User: The target is the PilN domain-containing protein from Thermoclostridium stercorarium.
Target sequence: MKKKLSDEKYNEVRAVKAQLASITGKVSSKKAIINAIETQNVPASQILLTVQNALPSGCFLNSVNYNGKSVTIKGIAESSFIAVDYMANLGRLKIFDTVNYSLSIEESQSDVEFTLNYTLKSQGGAN
Starting design, a nanobody: EVQLVESGGGLVQAGGSLRLSCVASGITIEDDMMAWYRQPPGNERDWVATIKEDIIVYADSVKGRFTVSRDNAKNTLYLQMNSLEPEDTATYYCWDRKNDIWGQGTLVTVSS

Predicted starting complex, target first:
């Protein structure tokens, strides 16, 4: 009886601790990114989360490189259509200007390697 | 019924230009993912270009020579082909992903 109840409470505490650790990790990561971005006026954590959240099914990231203005996204899509879906999702965000893109299809495979090069749209809104 | 009809094919000399049209009826193609494909004589159908919303991507073999555009008011997809080469000889097809339909094709012949 006591052991069974203690196991249930232990499992609940362990789940709460795991959730708290995850939240704490996200807050610490956001804090570091915000400090870097404040010198450049664009939140990197928002860009990174937005780029990741725009992924359609069958599309995977290898890397995201960001220097405060330029964003380079590299990854693999299961088809050219999925890669185009991802590019369309990113386009709907209205935060990027496209510099160029590369889609590379392996001869014996259907997978498409992509490199997408963007710059952030001006936030100052100069006339 | 839903239908795509290609037109604008013909005979042209190498270095020349053609503009293909794909007119849709029975559906509205605005923002749909659509593609151009081509089938050279005796060969498999090859991908040429894909458009979705404002995003257009091209096969390497046509990049810089071909331009896709879409006129939503005319419900028409275009393929502007410049600097044509004999290797561009094929029947050209348009395809709409949403409805999974193909046009009947238009023949482009590029002579040397």
């Amino acid at each position: 009886m006591k052991k069974k109840l203690s196991d249930e409470k232990y499992n609940e505490v362990r789940a709460v601790k795991a959730q708290l650790a995850s939240i704490t990790g996200k807050v610490s990561s956001k804090k570091a990114i915000i400090n870097a971005i404040e010198t450049q006026n664009v939140p990197a954590s928002q860009i990174l989360l937005t780029v990741q959240n725009a992924l359609p099914s069958g599309c995977f990231l290898n890397s995201v490189n960001y220097n405060g203005k330029s964003v380079t996204i590299k990854g693999i899509a299961e088809s050219s259509f999925i890669a185009v879906d991802y590019m369309a999702n990113l386009g709907r965000l209205k935060i990027f200007d496209t510099v160029n893109y590369s889609l590379s299809i392996e001869e014996s495979q259907s997978d498409v390697e992509f490199t997408l090069n963007y710059t952030l749209k001006s936030q100052g809104g100069a006339n | 019924e839903v239908q795509l009809v290609e037109s604008g094919g013909g005979l042209v000399q190498a270095g020349g230009s053609l503009r293909l049209s794909c007119v849709a009826s029975g559906i509205t193609i605005e923002d749909d993912m659509m593609a151009w494909y081509r089938q050279p004589p005796g060969n498999e159908r090859d991908w040429v270009a894909t458009i979705k919303e404002d995003i257009i991507v091209y096969a390497d073999s046509v990049k810089g020579r071909f331009t896709v555009s879409r006129d939503n008011a005319k419900n028409t997809l275009y393929l502007q082909m410049n600097s044509l080469e004999p290797e561009d000889t094929a029947t050209y097809y348009c395809w709409d992903r949403k409805n999974d339909i193909w046009g009947q094709g238009t023949l482009v012949t590029v002579s040397s």
Structures and outcomes here are all computed: a prediction model's view of the interface settles each outcome, and no assay has tested any of them. Numbering is sequential along each chain.

Trial 1 is V57L with R97Q. In the starting design, Val57 in CDR2 touches target residues Val84, Met87, Tyr101 and Leu103. Arg97 in CDR3 lies against target Phe81 and forms a salt bridge with target Asp85. I can only afford variants that improve binding. Does this pair qualify?

Advisor: It doesn't; predicted binding goes far down, and the starting design stays the current lead. The model gives no dependable placement for either new side chain. A likely factor is charge: Gln97 is neutral and cannot keep the salt bridge to target Asp85. The pair doesn't show how much V57L adds.

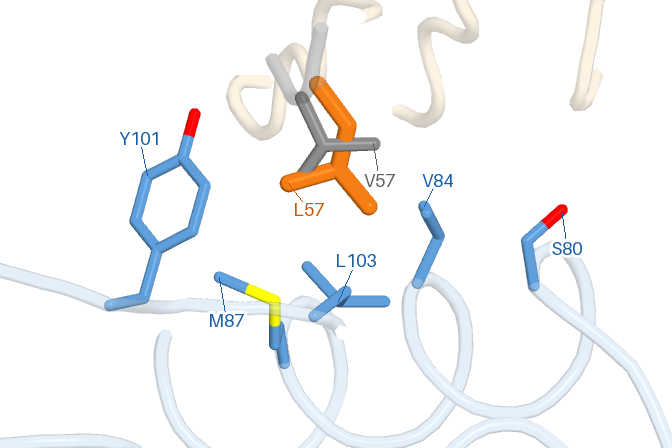
V57L in close-up, with the old side chain gray, the new one orange, and target Ser80, Val84, Met87, Tyr101 and Leu103 blue. Each close-up shows one of several predicted models, with close polar atoms joined by dashes; some don't hold up in repeat predictions, and the text doesn't count them.

User: Trial 2 combines M33K and K52M. Met33 in CDR1 contacts target Phe81, Val84 and Asp85. Lys52 in CDR2 pairs with target Asp85 and rests on target Ala88. Is this bad news for binding?

Advisor: Yes, it's bad news: a large predicted loss, so the current lead is unchanged. Neither new residue has contacts that can be trusted. Perhaps Lys33 suits the apolar side chains of target Phe81 and Val84 poorly, while Met52 gives up a charge that paired with target Asp85.

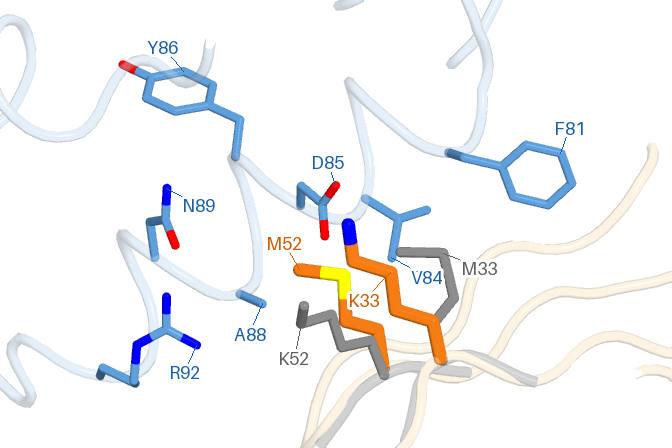
K52M and M33K laid onto the earlier design's pose, near target Phe81, Val84, Asp85, Tyr86, Ala88, Asn89 and Arg92.

User: Trial 3 is T50R with I56F, both in CDR2. Thr50 touches target Phe81 and Val84; Ile56 makes only marginal contact with target Tyr101. Gain, loss or neutral?

Advisor: Loss, and a large one by prediction. The current lead stands. The model cannot place Arg50 or Phe56 reliably against the target. Arg50 is the likelier problem, being long and charged where a small residue met target Phe81 and Val84, but the two substitutions are not separated.

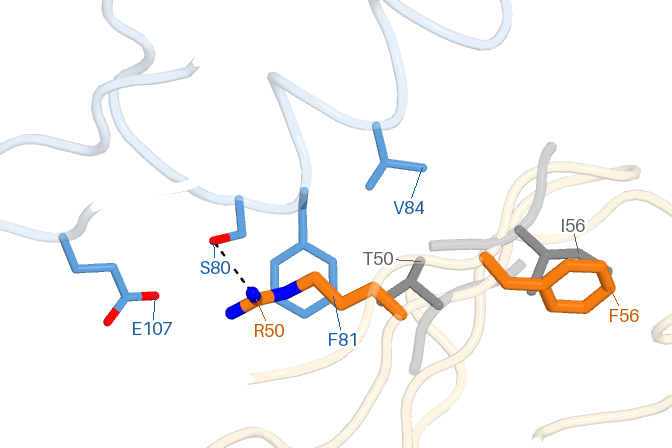
T50R and I56F in close-up, with target Ser80, Phe81, Val84 and Glu107.

User: Trial 4 is I55N with Y58L, again in CDR2. Ile55 covers target Met87 and Ala88. Tyr58 hydrogen-bonds to target Tyr101 through its own backbone. Does binding rise?

Advisor: No, it falls a long way in the prediction, and the current lead is kept. No contacts can be read with confidence for Asn55 or Leu58. Asn55 is polar where Ile55 offered an apolar surface to target Met87 and Ala88, which may explain part of the loss. Leu58 could in principle still make a backbone bond, so its share is unclear.

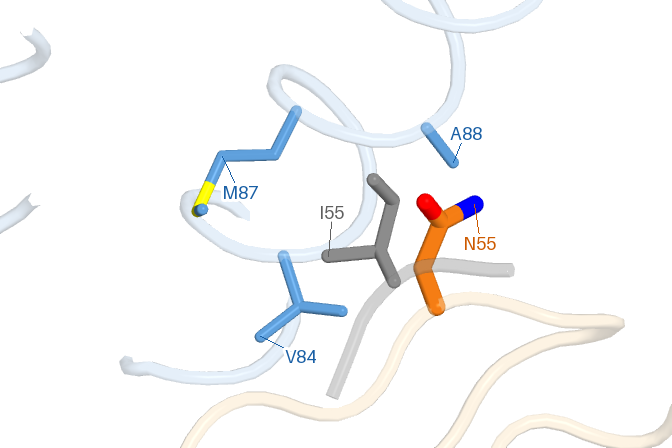
I55N in close-up, with target Val84, Met87 and Ala88.

User: Trial 5 puts larger apolar residues at two central positions: M33W and T50L. Met33 touches target Phe81, Val84 and Asp85, and Thr50 touches target Phe81 and Val84. Does the pair confer improved recognition of the target?

Advisor: No, recognition is predicted to worsen greatly, so the current lead remains. Neither Trp33 nor Leu50 is given a trustworthy position. Added bulk is a reasonable suspect, since both side chains are larger than those they replace, but the trial can't say which one does the harm.

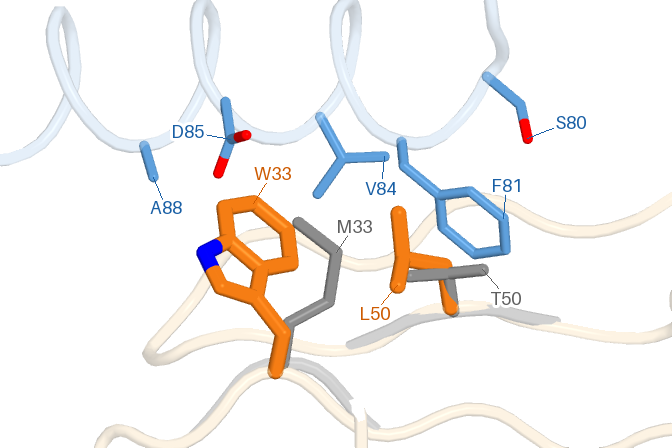
M33W and T50L laid onto the earlier design's pose, near target Ser80, Phe81, Val84, Asp85 and Ala88.

User: Trial 6 is K52M with R97G. Lys52 and Arg97 both form salt bridges with target Asp85; Lys52 also touches target Ala88, and Arg97 touches target Phe81. Would this earn a place among variants that improve binding?

Advisor: It wouldn't; binding is predicted to go far down, and the current lead holds. The interface around Met52 and Gly97 is not resolved with any confidence. Both positive partners of target Asp85 vanish together, which probably matters.

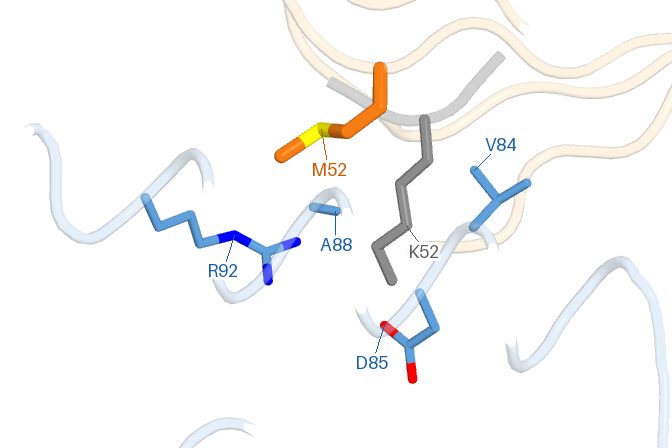
K52M in close-up, with target Val84, Asp85, Ala88 and Arg92.

User: Trial 7 makes three substitutions: M33H, V57T and R97Y. Met33 contacts target Phe81, Val84 and Asp85; Val57 contacts target Val84, Met87, Tyr101 and Leu103; Arg97 contacts target Phe81 and pairs with target Asp85. Is it bad news?

Advisor: Yes, the predicted news is very bad, and the current lead doesn't change. None of the three new side chains has a reliable set of contacts. One plausible cost is Thr57, which brings a polar group to a largely apolar patch, but three simultaneous changes leave the blame shared.

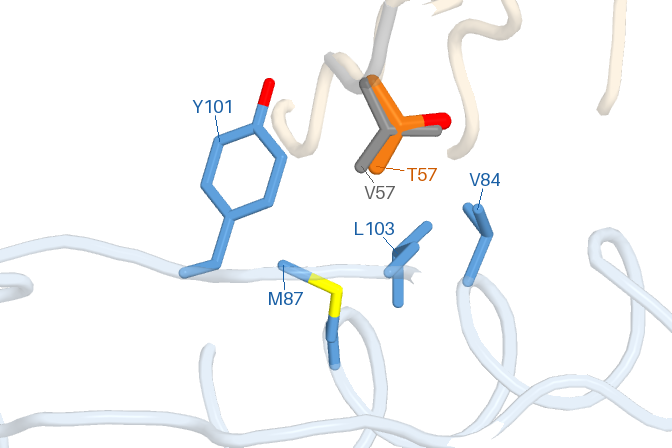
V57T laid onto the earlier design's pose, near target Val84, Met87, Tyr101 and Leu103.

User: Trial 8 is K52D, W95Y and R97Q. Lys52 pairs with target Asp85 and touches target Ala88. Trp95 in CDR3 lies on target Phe81. Arg97 touches target Phe81 and also pairs with target Asp85. How would you label it?

Advisor: Loss, again a large predicted one; the current lead stays. The model offers no firm contacts for Asp52, Tyr95 or Gln97. Asp52 would bring a negative charge towards target Asp85, also negative, so repulsion is a fair inference.

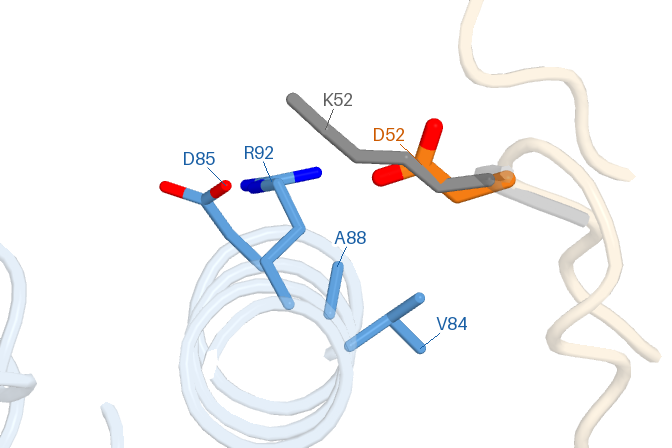
K52D in close-up, with target Val84, Asp85, Ala88 and Arg92.

User: Trial 9 stays within CDR2: T50Y, V57L and Y58F. Thr50 touches target Phe81 and Val84, Val57 touches target Val84, Met87, Tyr101 and Leu103, and Tyr58 makes its backbone hydrogen bond to target Tyr101. Does binding rise?

Advisor: No, it is predicted to fall, plainly though not drastically. The current lead is retained. Contacts for all three new residues are too uncertain to read. Tyr50 is much bigger than Thr50, so crowding is possible, but nothing isolates it.

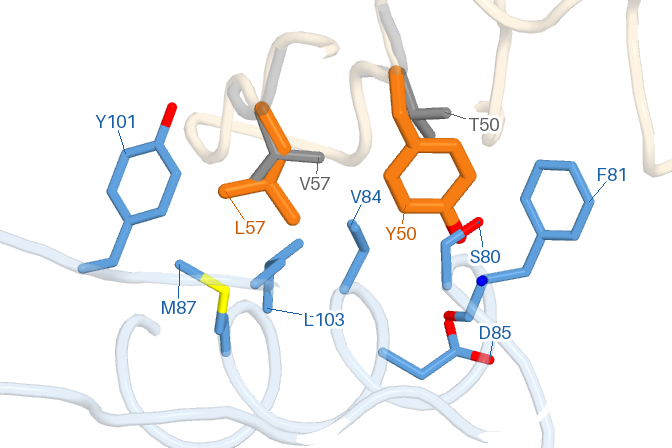
V57L and T50Y laid onto the earlier design's pose, near target Ser80, Phe81, Val84, Asp85, Met87, Tyr101 and Leu103.

User: Trial 10 is T50Q, I55V and W95F. Thr50 touches target Phe81 and Val84, Ile55 touches target Met87 and Ala88, and Trp95 touches target Phe81. Is recognition improved?

Advisor: Yes, recognition is predicted to improve plainly, and this triple variant becomes the current lead. Gln50 keeps target Phe81 and Val84 and adds side-chain hydrogen bonds to both the backbone and side chain of target Ser80. Val55 and Phe95 keep their predecessors' contacts, while Arg97 loses its salt bridge to target Asp85. Gln50's longer, polar side chain is the likeliest source of the gain, though the three were not tried apart.

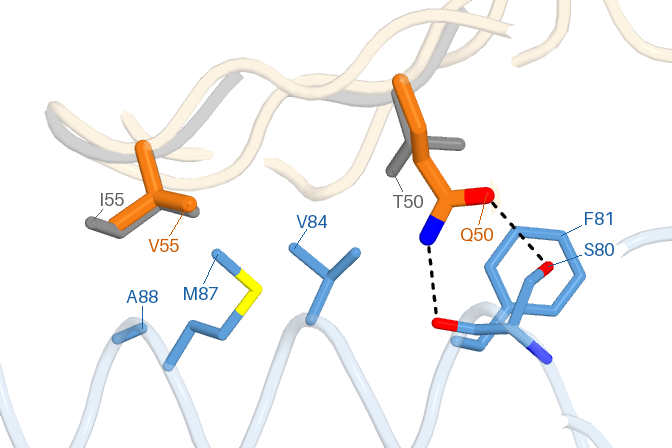
T50Q and I55V in close-up, with target Ser80, Phe81, Val84, Met87 and Ala88.

User: Trial 11 starts from that lead, with M33N and Q50T. Met33 touches target Phe81, Val84 and Asp85. Gln50 bonds to target Ser80 and also touches target Phe81 and Val84. Does this qualify as an improvement?

Advisor: It doesn't; predicted binding is about flat, so the current lead stays. Asn33 hydrogen-bonds to target Asp85 and to the backbone of target Phe81, but loses target Val84. Thr50 still bonds to the side chain of target Ser80, but no longer to its backbone. These gains and losses may roughly cancel.

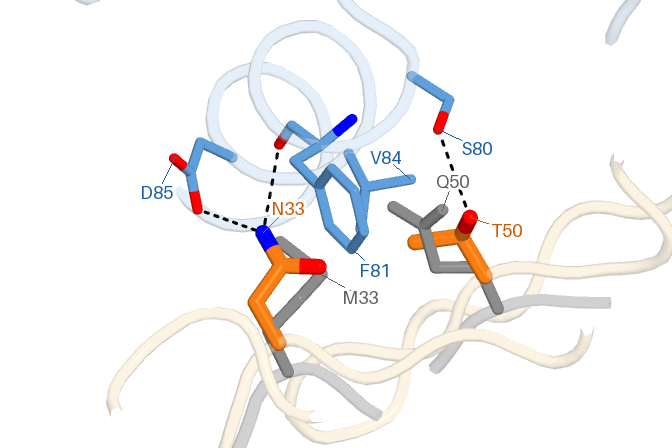
Q50T and M33N in close-up, with target Ser80, Phe81, Val84 and Asp85.

User: Trial 12 keeps Gln50 and tries M33Q with I56R. Met33 touches target Phe81, Val84 and Asp85; Ile56 only grazes target Tyr101. Is this bad news?

Advisor: No, it's good news: a plain predicted gain, and the pair is carried into the current lead. Gln33 bonds to target Asp85 and to the backbone of target Phe81 while still touching target Val84. Arg97 also regains its salt bridge with target Asp85. Arg56 has as little contact as Ile56 had, so the contacts point towards Gln33's polar side chain, without proving its share.

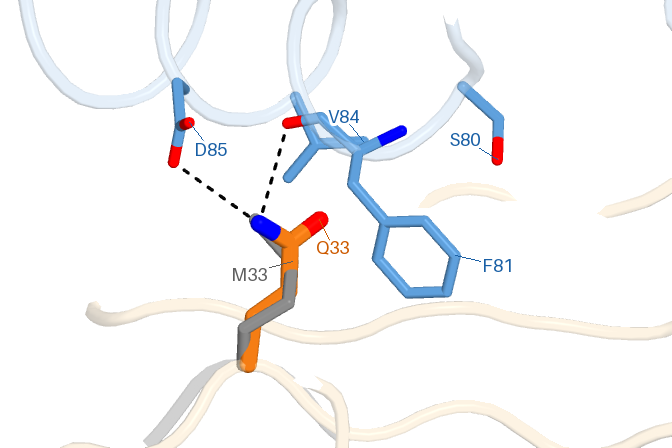
M33Q in close-up, with target Ser80, Phe81, Val84 and Asp85.

User: Trial 13 is Q33V, Y58D and F95M. Gln33 makes the hydrogen bonds just described, Tyr58 bonds through its backbone to target Tyr101, and Phe95 lies on target Phe81. Gain, loss or neutral?

Advisor: Loss, predicted to be large. The current lead is untouched. The model finds no convincing arrangement for the three replacements. Val33 has no polar side-chain group to replace Gln33's hydrogen bonds, which is one likely cost among three changes.

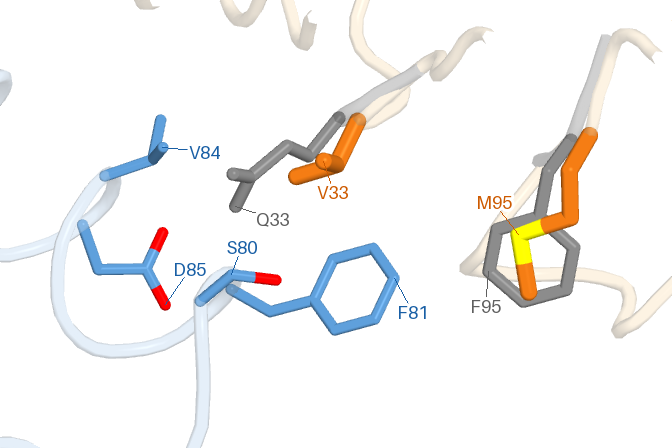
Q33V and F95M in close-up, with target Ser80, Phe81, Val84 and Asp85.

User: Trial 14 is V55S with F95R. Val55 now touches target Val84, Met87 and Ala88, and Phe95 touches target Phe81. Does binding rise?

Advisor: No, it drops sharply in the prediction, and the current lead survives. Ser55 and Arg95 have no contacts worth trusting. Both exchange an apolar side chain for a polar or charged one beside apolar target residues, a probable mismatch, though their effects can't be divided.

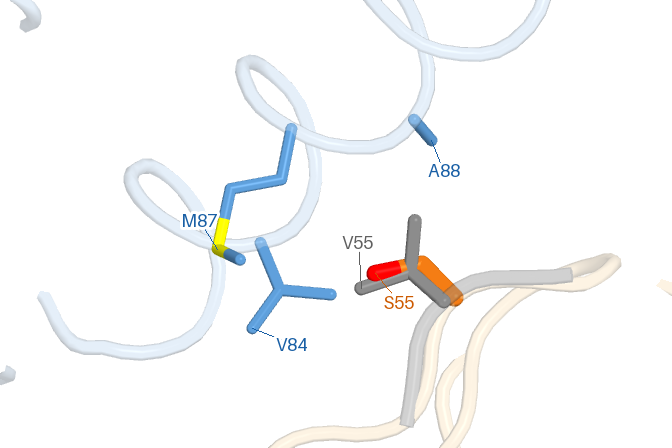
V55S laid onto the earlier design's pose, near target Val84, Met87 and Ala88.

User: Trial 15 is K52Y with Y58F. Lys52 pairs with target Asp85 and touches target Ala88; Tyr58 makes the backbone bond to target Tyr101. Does the pair improve recognition?

Advisor: Yes, recognition is predicted to improve plainly, and both substitutions join the current lead. Tyr52 gives up the salt bridge but lies against target Val84 and Ala88. Phe58 keeps the backbone bond. Glu53 loses some contact with target Arg92. Tyr52's broad aromatic side chain may suit this apolar patch better than Lys52, while Arg97 still pairs with target Asp85. The share owed to Phe58 is unknown.

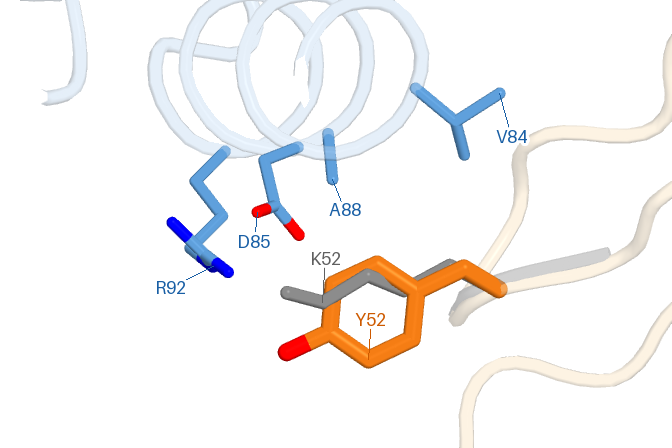
K52Y in close-up, with target Val84, Asp85, Ala88 and Arg92.

User: Trial 16 is Q50T with F95W. Gln50 bonds to target Ser80 and touches target Phe81 and Val84; Phe95 touches target Phe81. Is it worth the budget?

Advisor: It isn't; binding is predicted to go down plainly, and the current lead remains. Thr50 keeps only target Val84, losing both hydrogen bonds. Trp95 still meets target Phe81, but Ala35 loses that residue and Trp47 loses target Leu103. Thr50's shorter side chain probably accounts for its lost bonds; Trp95's part is unresolved.

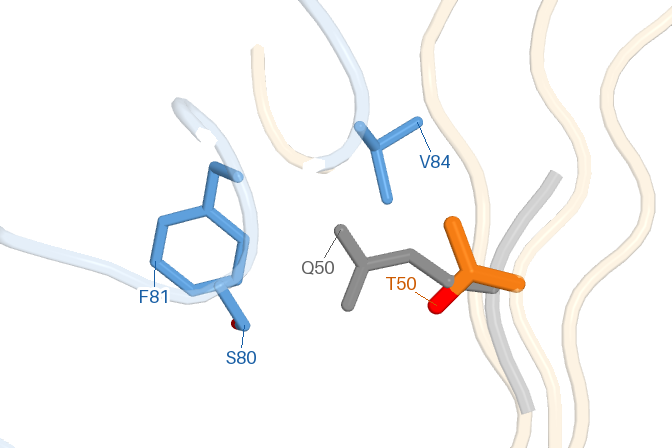
Q50T in close-up, with target Ser80, Phe81 and Val84.

User: Trial 17 is V55T with F58M. Val55 touches target Val84, Met87 and Ala88, and Phe58 bonds through its backbone to target Tyr101. Bad news?

Advisor: Yes, it's predicted to be plainly bad news, so the current lead stays. Thr55 keeps target Ala88 but loses Val84 and Met87. Met58 retains the backbone bond. Val57 gains target Val84 and Asp60 gains a hydrogen bond to target Ser102, evidently without compensating. Thr55's added polarity is a plausible handicap on this apolar patch.

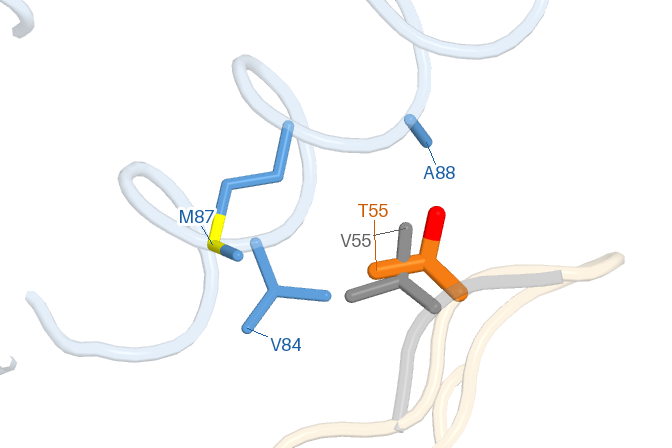
V55T in close-up, with target Val84, Met87 and Ala88.

User: Trial 18 is Q50V, Y52M and F58L. Gln50 bonds to target Ser80 and touches target Phe81 and Val84, Tyr52 touches target Val84 and Ala88, and Phe58 makes the backbone bond to target Tyr101. What label?

Advisor: Loss, a large one by prediction, with the current lead unchanged. None of the new side chains can be placed dependably. Val50 cannot make side-chain hydrogen bonds to target Ser80, a likely contributor, but the three changes remain entangled.

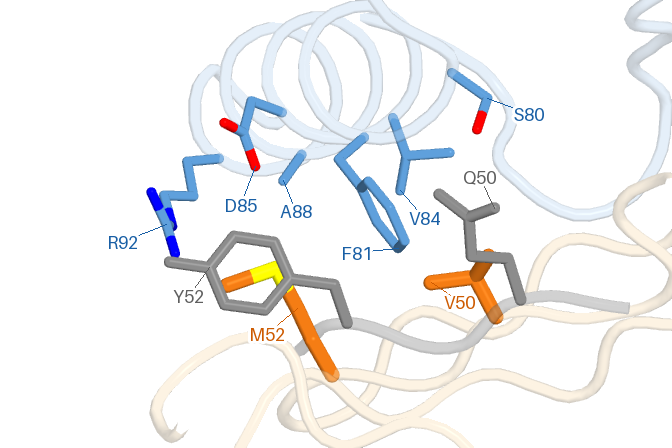
Q50V and Y52M in close-up, with target Ser80, Phe81, Val84, Asp85, Ala88 and Arg92.

User: Trial 19 is Q33M with Q50T. Gln33 bonds to target Asp85 and the backbone of target Phe81, and touches target Val84. Gln50 bonds to target Ser80 and touches target Phe81 and Val84. Does binding rise?

Advisor: No, it is predicted to fall plainly, and the current lead is kept. Met33 still touches target Phe81, Val84 and Asp85, but without hydrogen bonds. Thr50 retains only target Val84, and Arg97 loses its salt bridge with target Asp85. Losing polar reach at both positions is the likely cause.

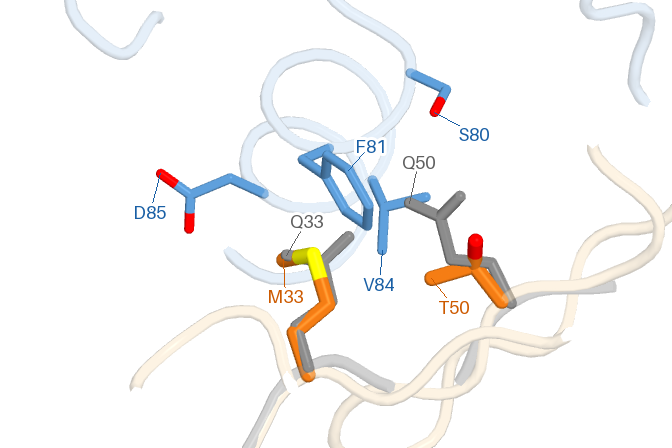
Q33M and Q50T in close-up, with target Ser80, Phe81, Val84 and Asp85.

User: Which design is best overall, and how does it compare with the start?

Advisor: The best is the lead set in trial 15, predicted to be far better than the start. It carries M33Q, T50Q, K52Y, I55V, I56R, Y58F and W95F.
Final design: EVQLVESGGGLVQAGGSLRLSCVASGITIEDDQMAWYRQPPGNERDWVAQIYEDVRVFADSVKGRFTVSRDNAKNTLYLQMNSLEPEDTATYYCFDRKNDIWGQGTLVTVSS

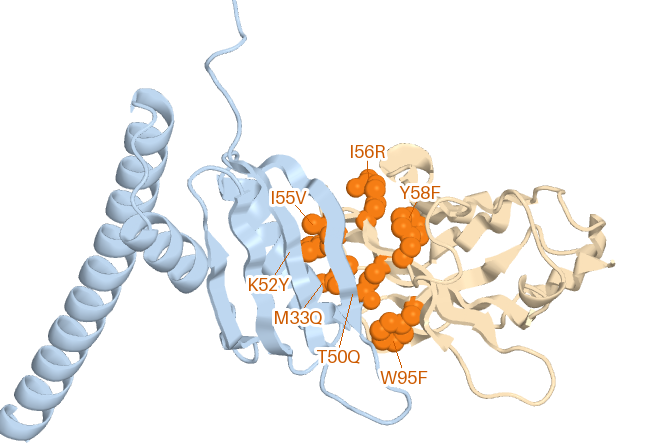
The whole final complex, with the target pale blue, the binder pale orange, and the side chains that differ from the start shown as orange spheres.

User: What does this target want from a binder?

Advisor: The predictions favor an apolar CDR2 surface flanked by well-placed polar and charged groups. At position 50, Gln looks best, reaching target Ser80 while touching Phe81 and Val84; Arg, Leu, Tyr and Val all appear in losing combinations, and Thr never improves on Gln. At 33, Gln is favored for its bonds to target Asp85 and the Phe81 backbone. Asn comes out level in one pairing, while Lys, Trp, His and Val appear only in losses.

Position 55 wants a compact apolar residue, Val or Ile, against target Met87 and Ala88; avoid Asn, Ser and Thr. At 52, Tyr is favored over target Val84 and Ala88. Lys serves in the earlier leads, but Met and Asp accompany losses. Keep Val57, since Leu and Thr fare badly in company, and keep Arg97 to pair with target Asp85, as Gln, Gly and Tyr all sit in losing sets.

At 95, Phe suits target Phe81, and Trp can make the same contact; Met, Arg and Tyr appear in losses. Position 58 works through its backbone, so its side-chain preference is less clear, though both Tyr and Phe occur in leads. Arg56 is accepted but touches little. Glu53 and Asp54, which pair with target Arg92 and Lys94, and Lys63, which bonds to the backbone of target Tyr101, were never varied; keeping them is the cautious choice. Most substitutions were tried together, so these are preferences to test singly, not settled rules.